Scientist: This site mixes acidic side chains with aromatic and aliphatic ones along mostly helical segments, so an antibody has to cover greasy surface while accommodating charge. The target is a MazG-like domain-containing NTP pyrophosphohydrolase from Bacillales.

Target sequence: MNLGHFQQYVQEFCKEKGFEDVTDEQRYLYLMSEVGEVSDALLKLQFAGEDKKTDIRDNLGHELFDVIWNAVEIANRHDIDLTKSFEEKMKINHGREW

Starting Fv: VH: QVQLVQSGAEVKKPGSSVKVSCKASGDTLRNRLTSWVRQAPGQGLEWMGGIIPFADYANYAPKFQDTVTITADKSTNTVYMEMRSLRSEDTAVYYCASTRLKIYTYEGLDPWGQGTLVTVSS VL: QSALTQPASVSGSPGQSITISCTGTSSNIGKYDFVSWYQQHPGKAPKLMIFDVSNRPSGVSNRFSGSKSGNTASLTISGLQVEDEADYYCSSYNPSTFSVVFGGGTKLTVL

Predicted structure:
């Protein structure tokens, strides 16, 4: 499964569930909420005992997925091909002097 | 493990205002959608509005839009509901309740505060 | 009055199954699967029993189940027990406005 297939899956899911009505402002709020959940999970992991770390990492994985899902929805709304964006960005980065 | 604790009961006169607090412990309200829901004696649940604290974004049911202000203090992990121009019909228990903000699922309102009785009488 | 229509009351005997209906429109129940159900005992805050039409939160008995068809959601309680006697509210969430509506509530009596 590649990034283009995932973009298509998310687009079809949004049409099926009727999420096309969600505005750009609302999508920003959904995205930033998930970023906050990632931050909270990282903080919990920093202070957790070893007996809790597996569950916290599993939750962190789910919150990271939710961030990715939201970013893909924004890309789809604006007709952005993320595979193309990735390829262009990697070309730019390889041309940089570090 | 998140608990919501609300401020105590209030007795108010018609025409005055009330401000009810809802403080979270055990986790932050910053990323959550926190709603206010009222219940008049013997009546059902009525959604008043909600707030997403990290953005100071509040939304209201049309009935309450002109009389209710919902705010958040992120530093104290507290959400407030202020209702102005109180009438006797506003006598009710006022609940806060919270949910995570996700695009593809709605996990429902959980947890709920214990409720705050506001009595409006002359 | 309520955006979502529930029967005012239902009753059943211990051990029976009962179903509480919640009827909305094609713009809420018929559009989104963001339906939740709440149980409320007298003097207590509501308790979440079902979310996303049919999912149970941790700690909720599997005697409680939810479903949806068209514009109508349903809560079914099997193996009815005396402690199930309470008020039950359905609710619909609109993700494009961050708004919530409740049904008018149903009083369940266990006889």
């Amino acid at each position: 499964m590649n990034l283009g297939h995932f973009q298509q899956y998310v687009q079809e899911f949004c049409k099926e569930k009727g999420f096309e009505d969600v505005t750009d402002e609302q999508r920003y709020l959904y995205l930033m909420s998930e970023v906050g959940e990632v931050s909270d999970a990282l903080l919990k992991l920093q202070f957790a005992g070893e007996d809790k770390k597996t569950d916290i990492r599993d939750n962190l994985g789910h919150e990271l997925f939710d961030v990715i899902w939201n970013a893909v929805e924004i890309a789809n709304r604006h007709d952005i091909d993320l595979t193309k964006s990735f390829e262009e960005k990697m070309k730019i980065n390889h041309g940089r002097e570090w | 493990q998140v608990q919501l604790v609300q401020s105590g009961a209030e007795v108010k006169k018609p025409g005055s205002s009330v401000k009810v607090s809802c403080k979270a412990s055990g986790d932050t309200l910053r990323n959550r959608l926190t709603s206010w829901v009222r219940q008049a004696p013997g009546q059902g649940l009525e959604w008043m509005g909600g707030i997403i604290p990290f953005a100071d974004y509040a939304n209201y049911a049309p009935k309450f839009q002109d009389t209710v202000t919902i705010t958040a203090d992120k530093s104290t992990n507290t959400v407030y509901m202020e209702m102005r121009s109180l009438r006797s019909e506003d006598t009710a228990v006022y609940y806060c309740a919270s949910t995570r903000l996700k695009i593809y699922t709605y996990e429902g309102l959980d947890p709920w505060g214990q409720g705050t009785l506001v009595t409006v009488s002359s | 009055q309520s955006a979502l229509t529930q029967p005012a009351s239902v009753s059943g005997s211990p051990g029976q199954s009962i179903t509480i209906s919640c009827t909305g429109t094609s713009s809420n129940i018929g559009k989104y699967d963001f339906v939740s159900w709440y149980q409320q005992h007298p003097g207590k805050a509501p308790k979440l029993m079902i979310f996303d039409v049919s999912n149970r939160p941790s700690g909720v008995s599997n005697r409680f189940s939810g479903s949806k068809s068209g514009n109508t959601a349903s809560l079914t309680i099997s193996g009815l027990q005396v402690e199930d006697e309470a008020d039950y509210y359905c609710s619909s969430y609109n993700p494009s406005t961050f708004s919530v509506v409740f049904g008018g509530g149903t009083k369940l009596t266990v006889l």

Colleague: Every structure here is modelled, and every verdict on binding is a prediction from that model rather than a measurement. Antibody residues are marked heavy or light, and numbering runs sequentially along each chain.

Scientist: What does heavy I103S do? That CDR-H3 isoleucine rests against target V22, Y30 and E73.

Colleague: The modelled interface improves, and this variant becomes the current lead. Serine keeps the contact with target Y30 and hydrogen-bonds to N70, suggesting that a small hydroxyl suits this partly polar spot.

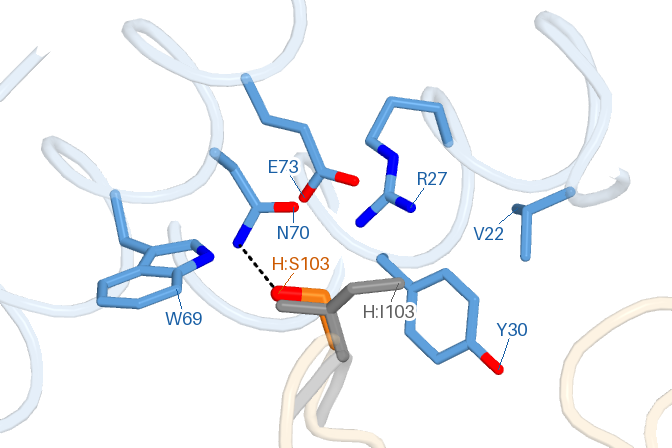
Heavy I103S near target V22, Y30, N70 and E73, with the old side chain gray, the new one orange and target residues blue. Dashes in these pictures mark polar contacts in a single prediction; some don't hold up in repeat predictions, and the text doesn't count them.

Scientist: And heavy T28R in CDR-H1, where threonine only grazes target D40?

Colleague: The modelled interface is essentially unchanged, so the current lead stays. Arginine forms a salt bridge with target D40, perhaps offset by the cost of shedding water, while light S96 loses touch with target V22.

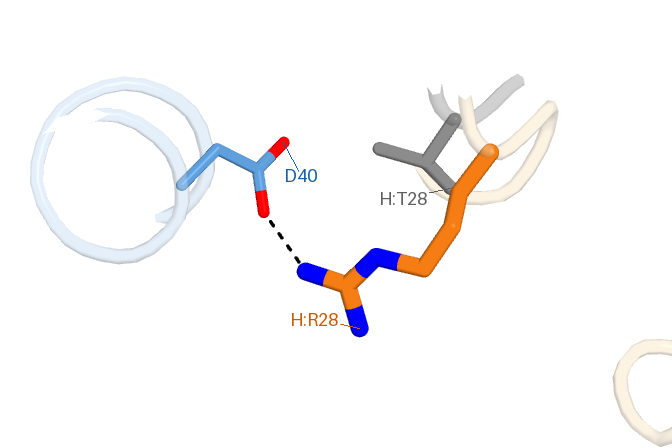
Heavy T28R beside target D40.

Scientist: Light F34 in CDR-L1 lies against target F19. How does light F34V fare?

Colleague: The modelled interface deteriorates. Valine hardly reaches target F19, so the ring probably supplies useful nonpolar contact. Light S96 again loses target V22.

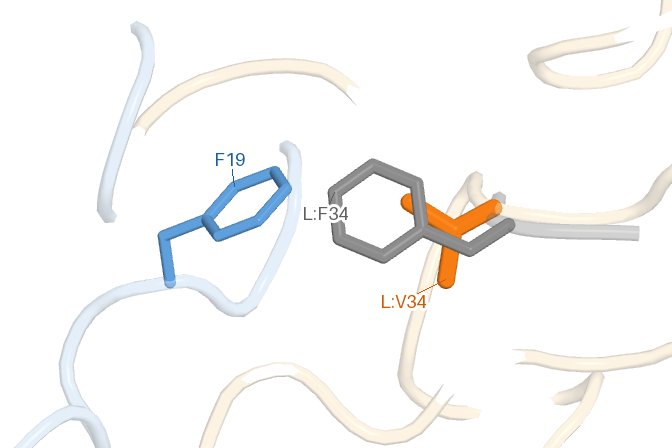
Light F34V beside target F19.

Scientist: What about heavy K102P with light Y32Q? The lysine forms salt bridges with target E34, E63 and D66, and the CDR-L1 tyrosine touches target F19.

Colleague: With this pair, the modelled interface deteriorates. Proline gives up those bridges, although heavy R100 picks up target E34 and D66, and heavy L101 loses its backbone hydrogen bond to target S33. Glutamine bonds to the backbone of target G18. Losing positive charge among acids is a plausible cause, but neither substitution is isolated.

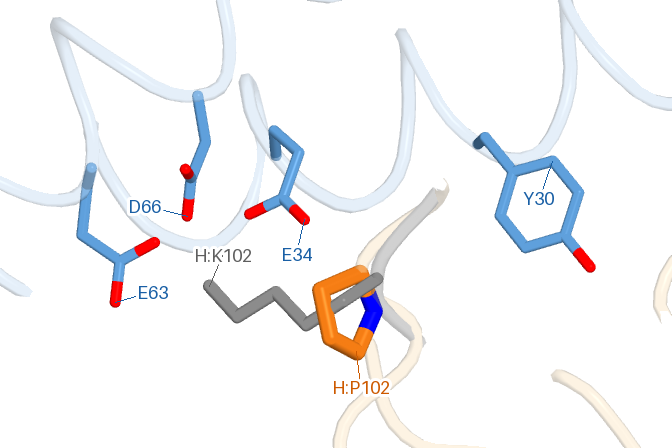
Heavy K102P among target Y30, E34, E63 and D66.

Scientist: Heavy Y57 in CDR-H2 leans on target L29. What follows from heavy Y57G?

Colleague: The modelled interface deteriorates. Glycine makes no lasting target contact, probably leaving that leucine less covered and the loop more flexible.

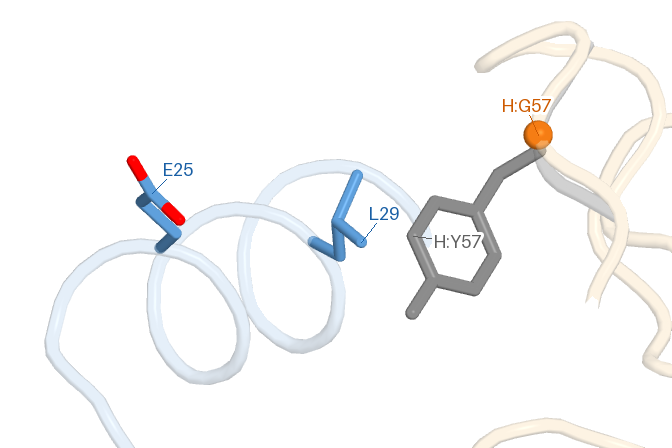
Heavy Y57G near target E25 and L29.

Scientist: And heavy Y104L? This CDR-H3 tyrosine sits against target F13, D66 and W69, and hydrogen-bonds to D66.

Colleague: Here the modelled interface improves, and the current lead takes the leucine. It retains target F13 and W69 but gives up D66, so a compact hydrophobe may fit this aromatic pocket better. Elsewhere, heavy R100 gains a salt bridge to target E37, while heavy D27 loses its bridge to target K44 and heavy N31 its hydrogen bonds to target G36 and D40.

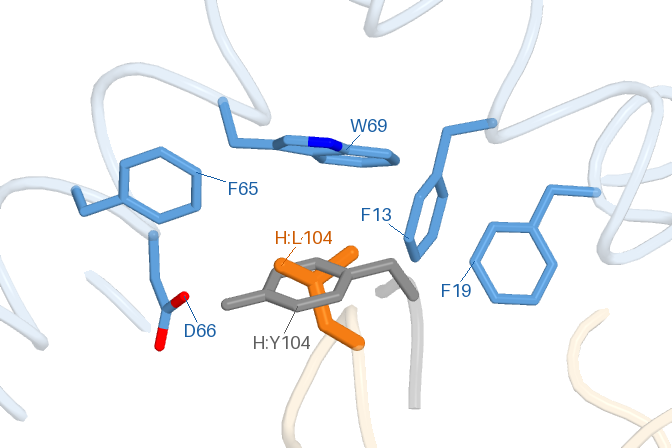
Heavy Y104L among target F13, F19, F65, D66 and W69.

Scientist: How about heavy N31F with heavy S103I? The CDR-H1 asparagine now only brushes target S33, G36 and E37. The serine touches target Y30 and hydrogen-bonds to E34 and N70.

Colleague: The modelled interface deteriorates sharply. Phenylalanine settles against target S33 and G36. Isoleucine contacts target R27, Y30, W69 and N70 but cannot make serine's side-chain hydrogen bonds. That fits the earlier preference for serine, though phenylalanine may share the blame.

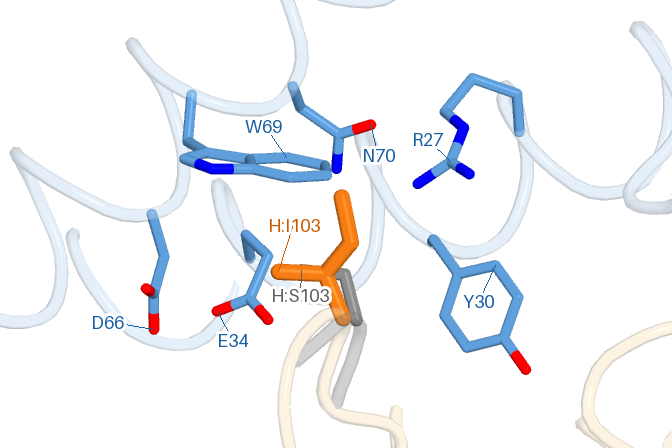
Heavy S103I among target R27, Y30, E34, W69 and N70.

Scientist: Take heavy L104F with light S96I. The leucine touches target F13 and W69, and the CDR-L3 serine meets target D21 and V22, with a backbone hydrogen bond to Q26.

Colleague: The result is a large deterioration of the modelled interface. Phenylalanine adds target F19, isoleucine keeps serine's partners, and heavy S103 loses target Y30. These contacts hardly explain it; crowding at either position is possible.

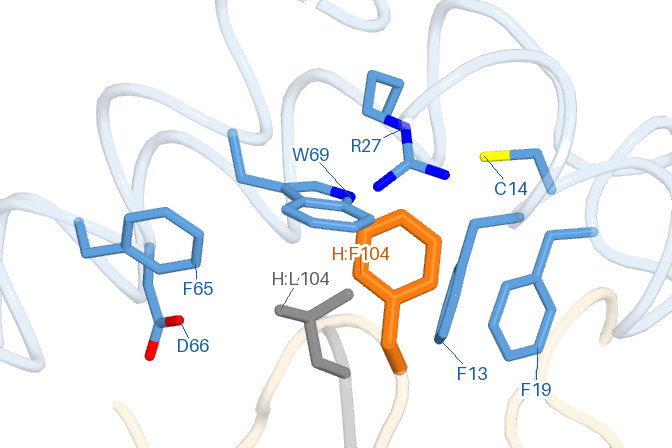
Heavy L104F among target F13, F19, F65 and W69.

Scientist: Heavy I52 in CDR-H2 scarcely reaches target L29. What does heavy I52L give?

Colleague: The modelled interface holds about level, and the current lead keeps isoleucine. Leucine does rest against target L29, but the added contact brings no evident benefit.

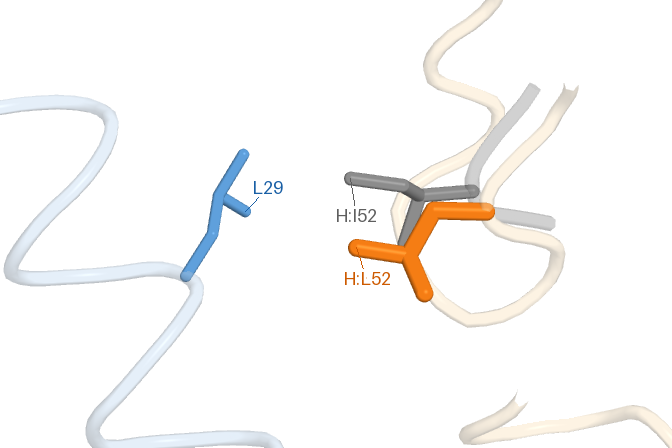
Heavy I52L beside target L29.

Scientist: And heavy T28H with light S96A? The threonine now has no stable contact, while the serine still meets target D21, V22 and Q26.

Colleague: Together they improve the modelled interface, and both join the current lead. Histidine lies against target D40 and hydrogen-bonds to it. Alanine keeps target D21 and the backbone bond to Q26, which needs no hydroxyl. Heavy S103 also shifts its packing from target Y30 to E34. Either substitution could account for the gain.

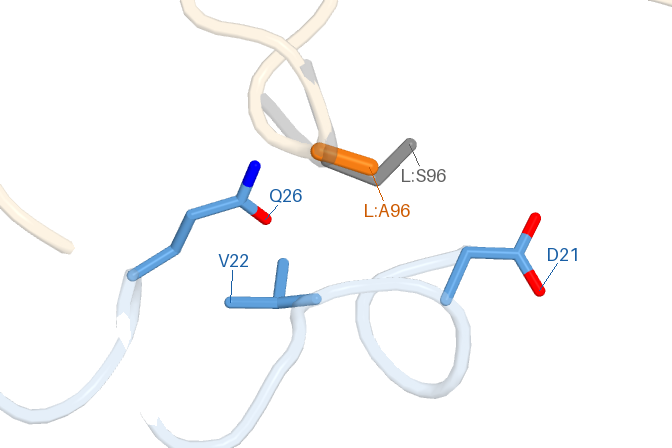
Light S96A near target D21, V22 and Q26.

Scientist: What of light P95D? This CDR-L3 proline rests on target F19, and its backbone hydrogen-bonds to target Y30.

Colleague: The modelled interface deteriorates greatly. Aspartate keeps the backbone bond but leaves target F19 for Y30, and heavy S103 loses its side-chain bond to target E34. Likely costs are a looser loop and a charge among aromatic rings.

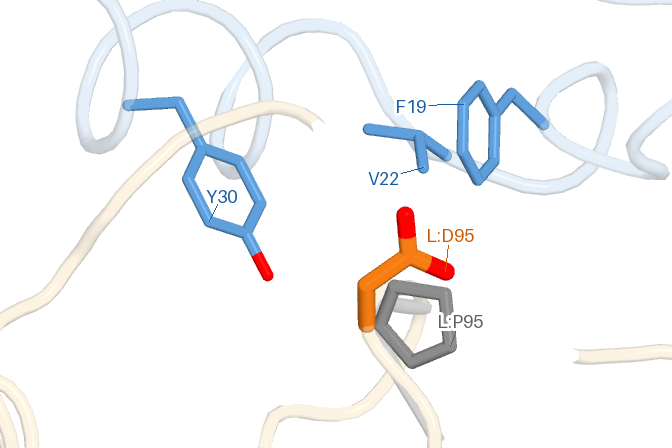
Light P95D near target F19, V22 and Y30.

Scientist: Light Y32 now lies against target G18. How does light Y32R do?

Colleague: It makes the modelled interface deteriorate. Arginine bonds to the backbone of target G18 and pairs with D21, but light K31 loses its own bridge to that aspartate. The variant seems to swap one salt bridge for another while sacrificing ring packing.

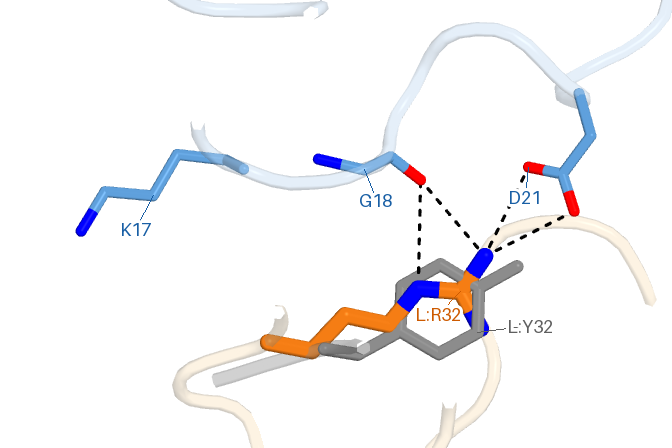
Light Y32R near target K17, G18 and D21.

Scientist: And light A96E, where alanine touches target D21 and bonds through its backbone to target Q26?

Colleague: The modelled interface deteriorates. Both contacts persist, but glutamate brings negative charge close to target D21, and light P95 loses target F19. Repulsion and bulk may both contribute.

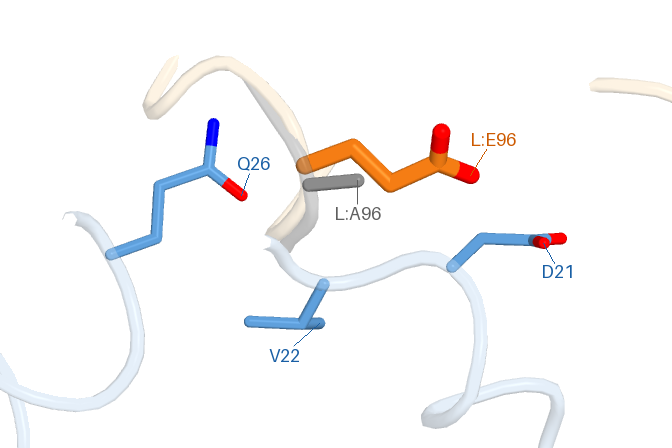
Light A96E near target D21, V22 and Q26.

Scientist: Heavy S103 hydrogen-bonds to target E34 and N70. What happens with heavy S103D?

Colleague: The modelled interface deteriorates steeply. Aspartate gains a salt bridge with target R27 but loses both side-chain hydrogen bonds. A charged carboxylate cannot donate as a hydroxyl does, and it probably sits poorly beside target E34.

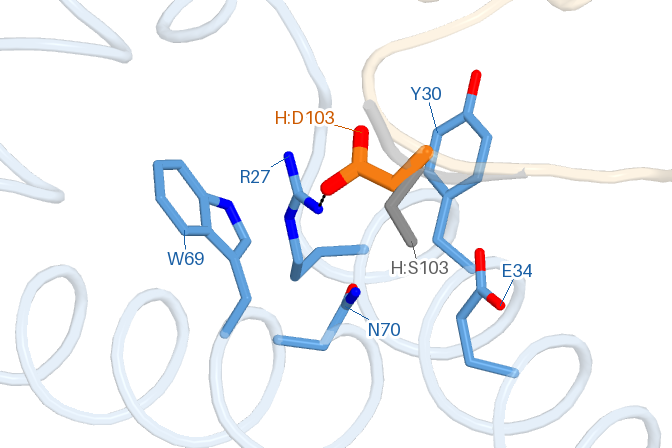
Heavy S103D among target R27, Y30, E34 and N70.

Scientist: What about light A96Q, at the alanine beside target D21 and Q26?

Colleague: The modelled interface deteriorates here too. Glutamine keeps those contacts, but light P95 loses target F19 and light Y32 loses target G18. Since glutamine is neutral, size seems a likelier shared problem at this position than charge alone.

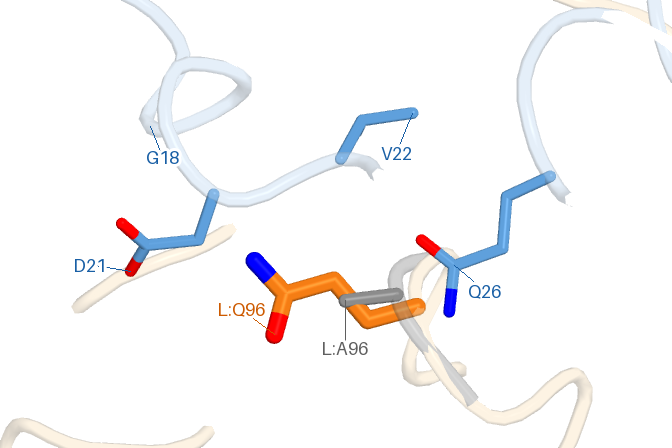
Light A96Q near target G18, D21, V22 and Q26.

Scientist: Which design comes out best overall?

Colleague: The one carrying heavy T28H, I103S and Y104L with light S96A. Its modelled interface is far better than the starting one and is predicted with confidence.

Final Fv: VH: QVQLVQSGAEVKKPGSSVKVSCKASGDHLRNRLTSWVRQAPGQGLEWMGGIIPFADYANYAPKFQDTVTITADKSTNTVYMEMRSLRSEDTAVYYCASTRLKSLTYEGLDPWGQGTLVTVSS VL: QSALTQPASVSGSPGQSITISCTGTSSNIGKYDFVSWYQQHPGKAPKLMIFDVSNRPSGVSNRFSGSKSGNTASLTISGLQVEDEADYYCSSYNPATFSVVFGGGTKLTVL

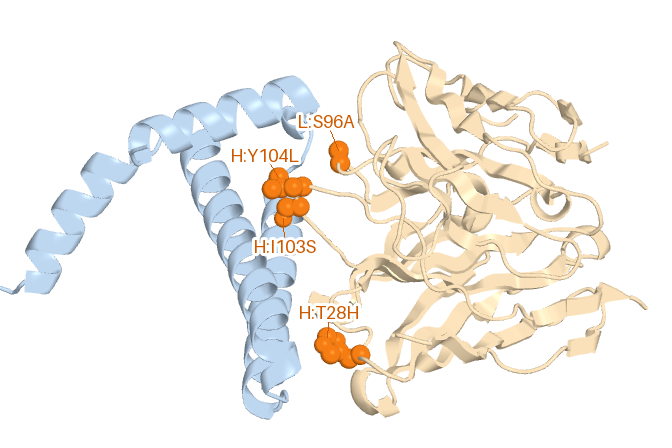
The whole final complex, target pale blue and binder pale orange, with side chains that differ from the start as orange spheres.

Scientist: So what does this target want from a binder?

Colleague: The predictions favor a CDR-H3 with positive charges at heavy 100 and 102 facing target E34, E37, E63 and D66, a small hydroxyl at heavy 103, and leucine at heavy 104 against target F13 and W69. Around it they favor rings: heavy Y57 on target L29, light F34 and P95 on target F19, and light Y32 by target G18. Histidine at heavy 28 and alanine at light 96 are supported as a pair. The predictions argue against acids at heavy 103 or light 95, bulk at light 96, and trading existing packing or hydrogen bonds for a new salt bridge.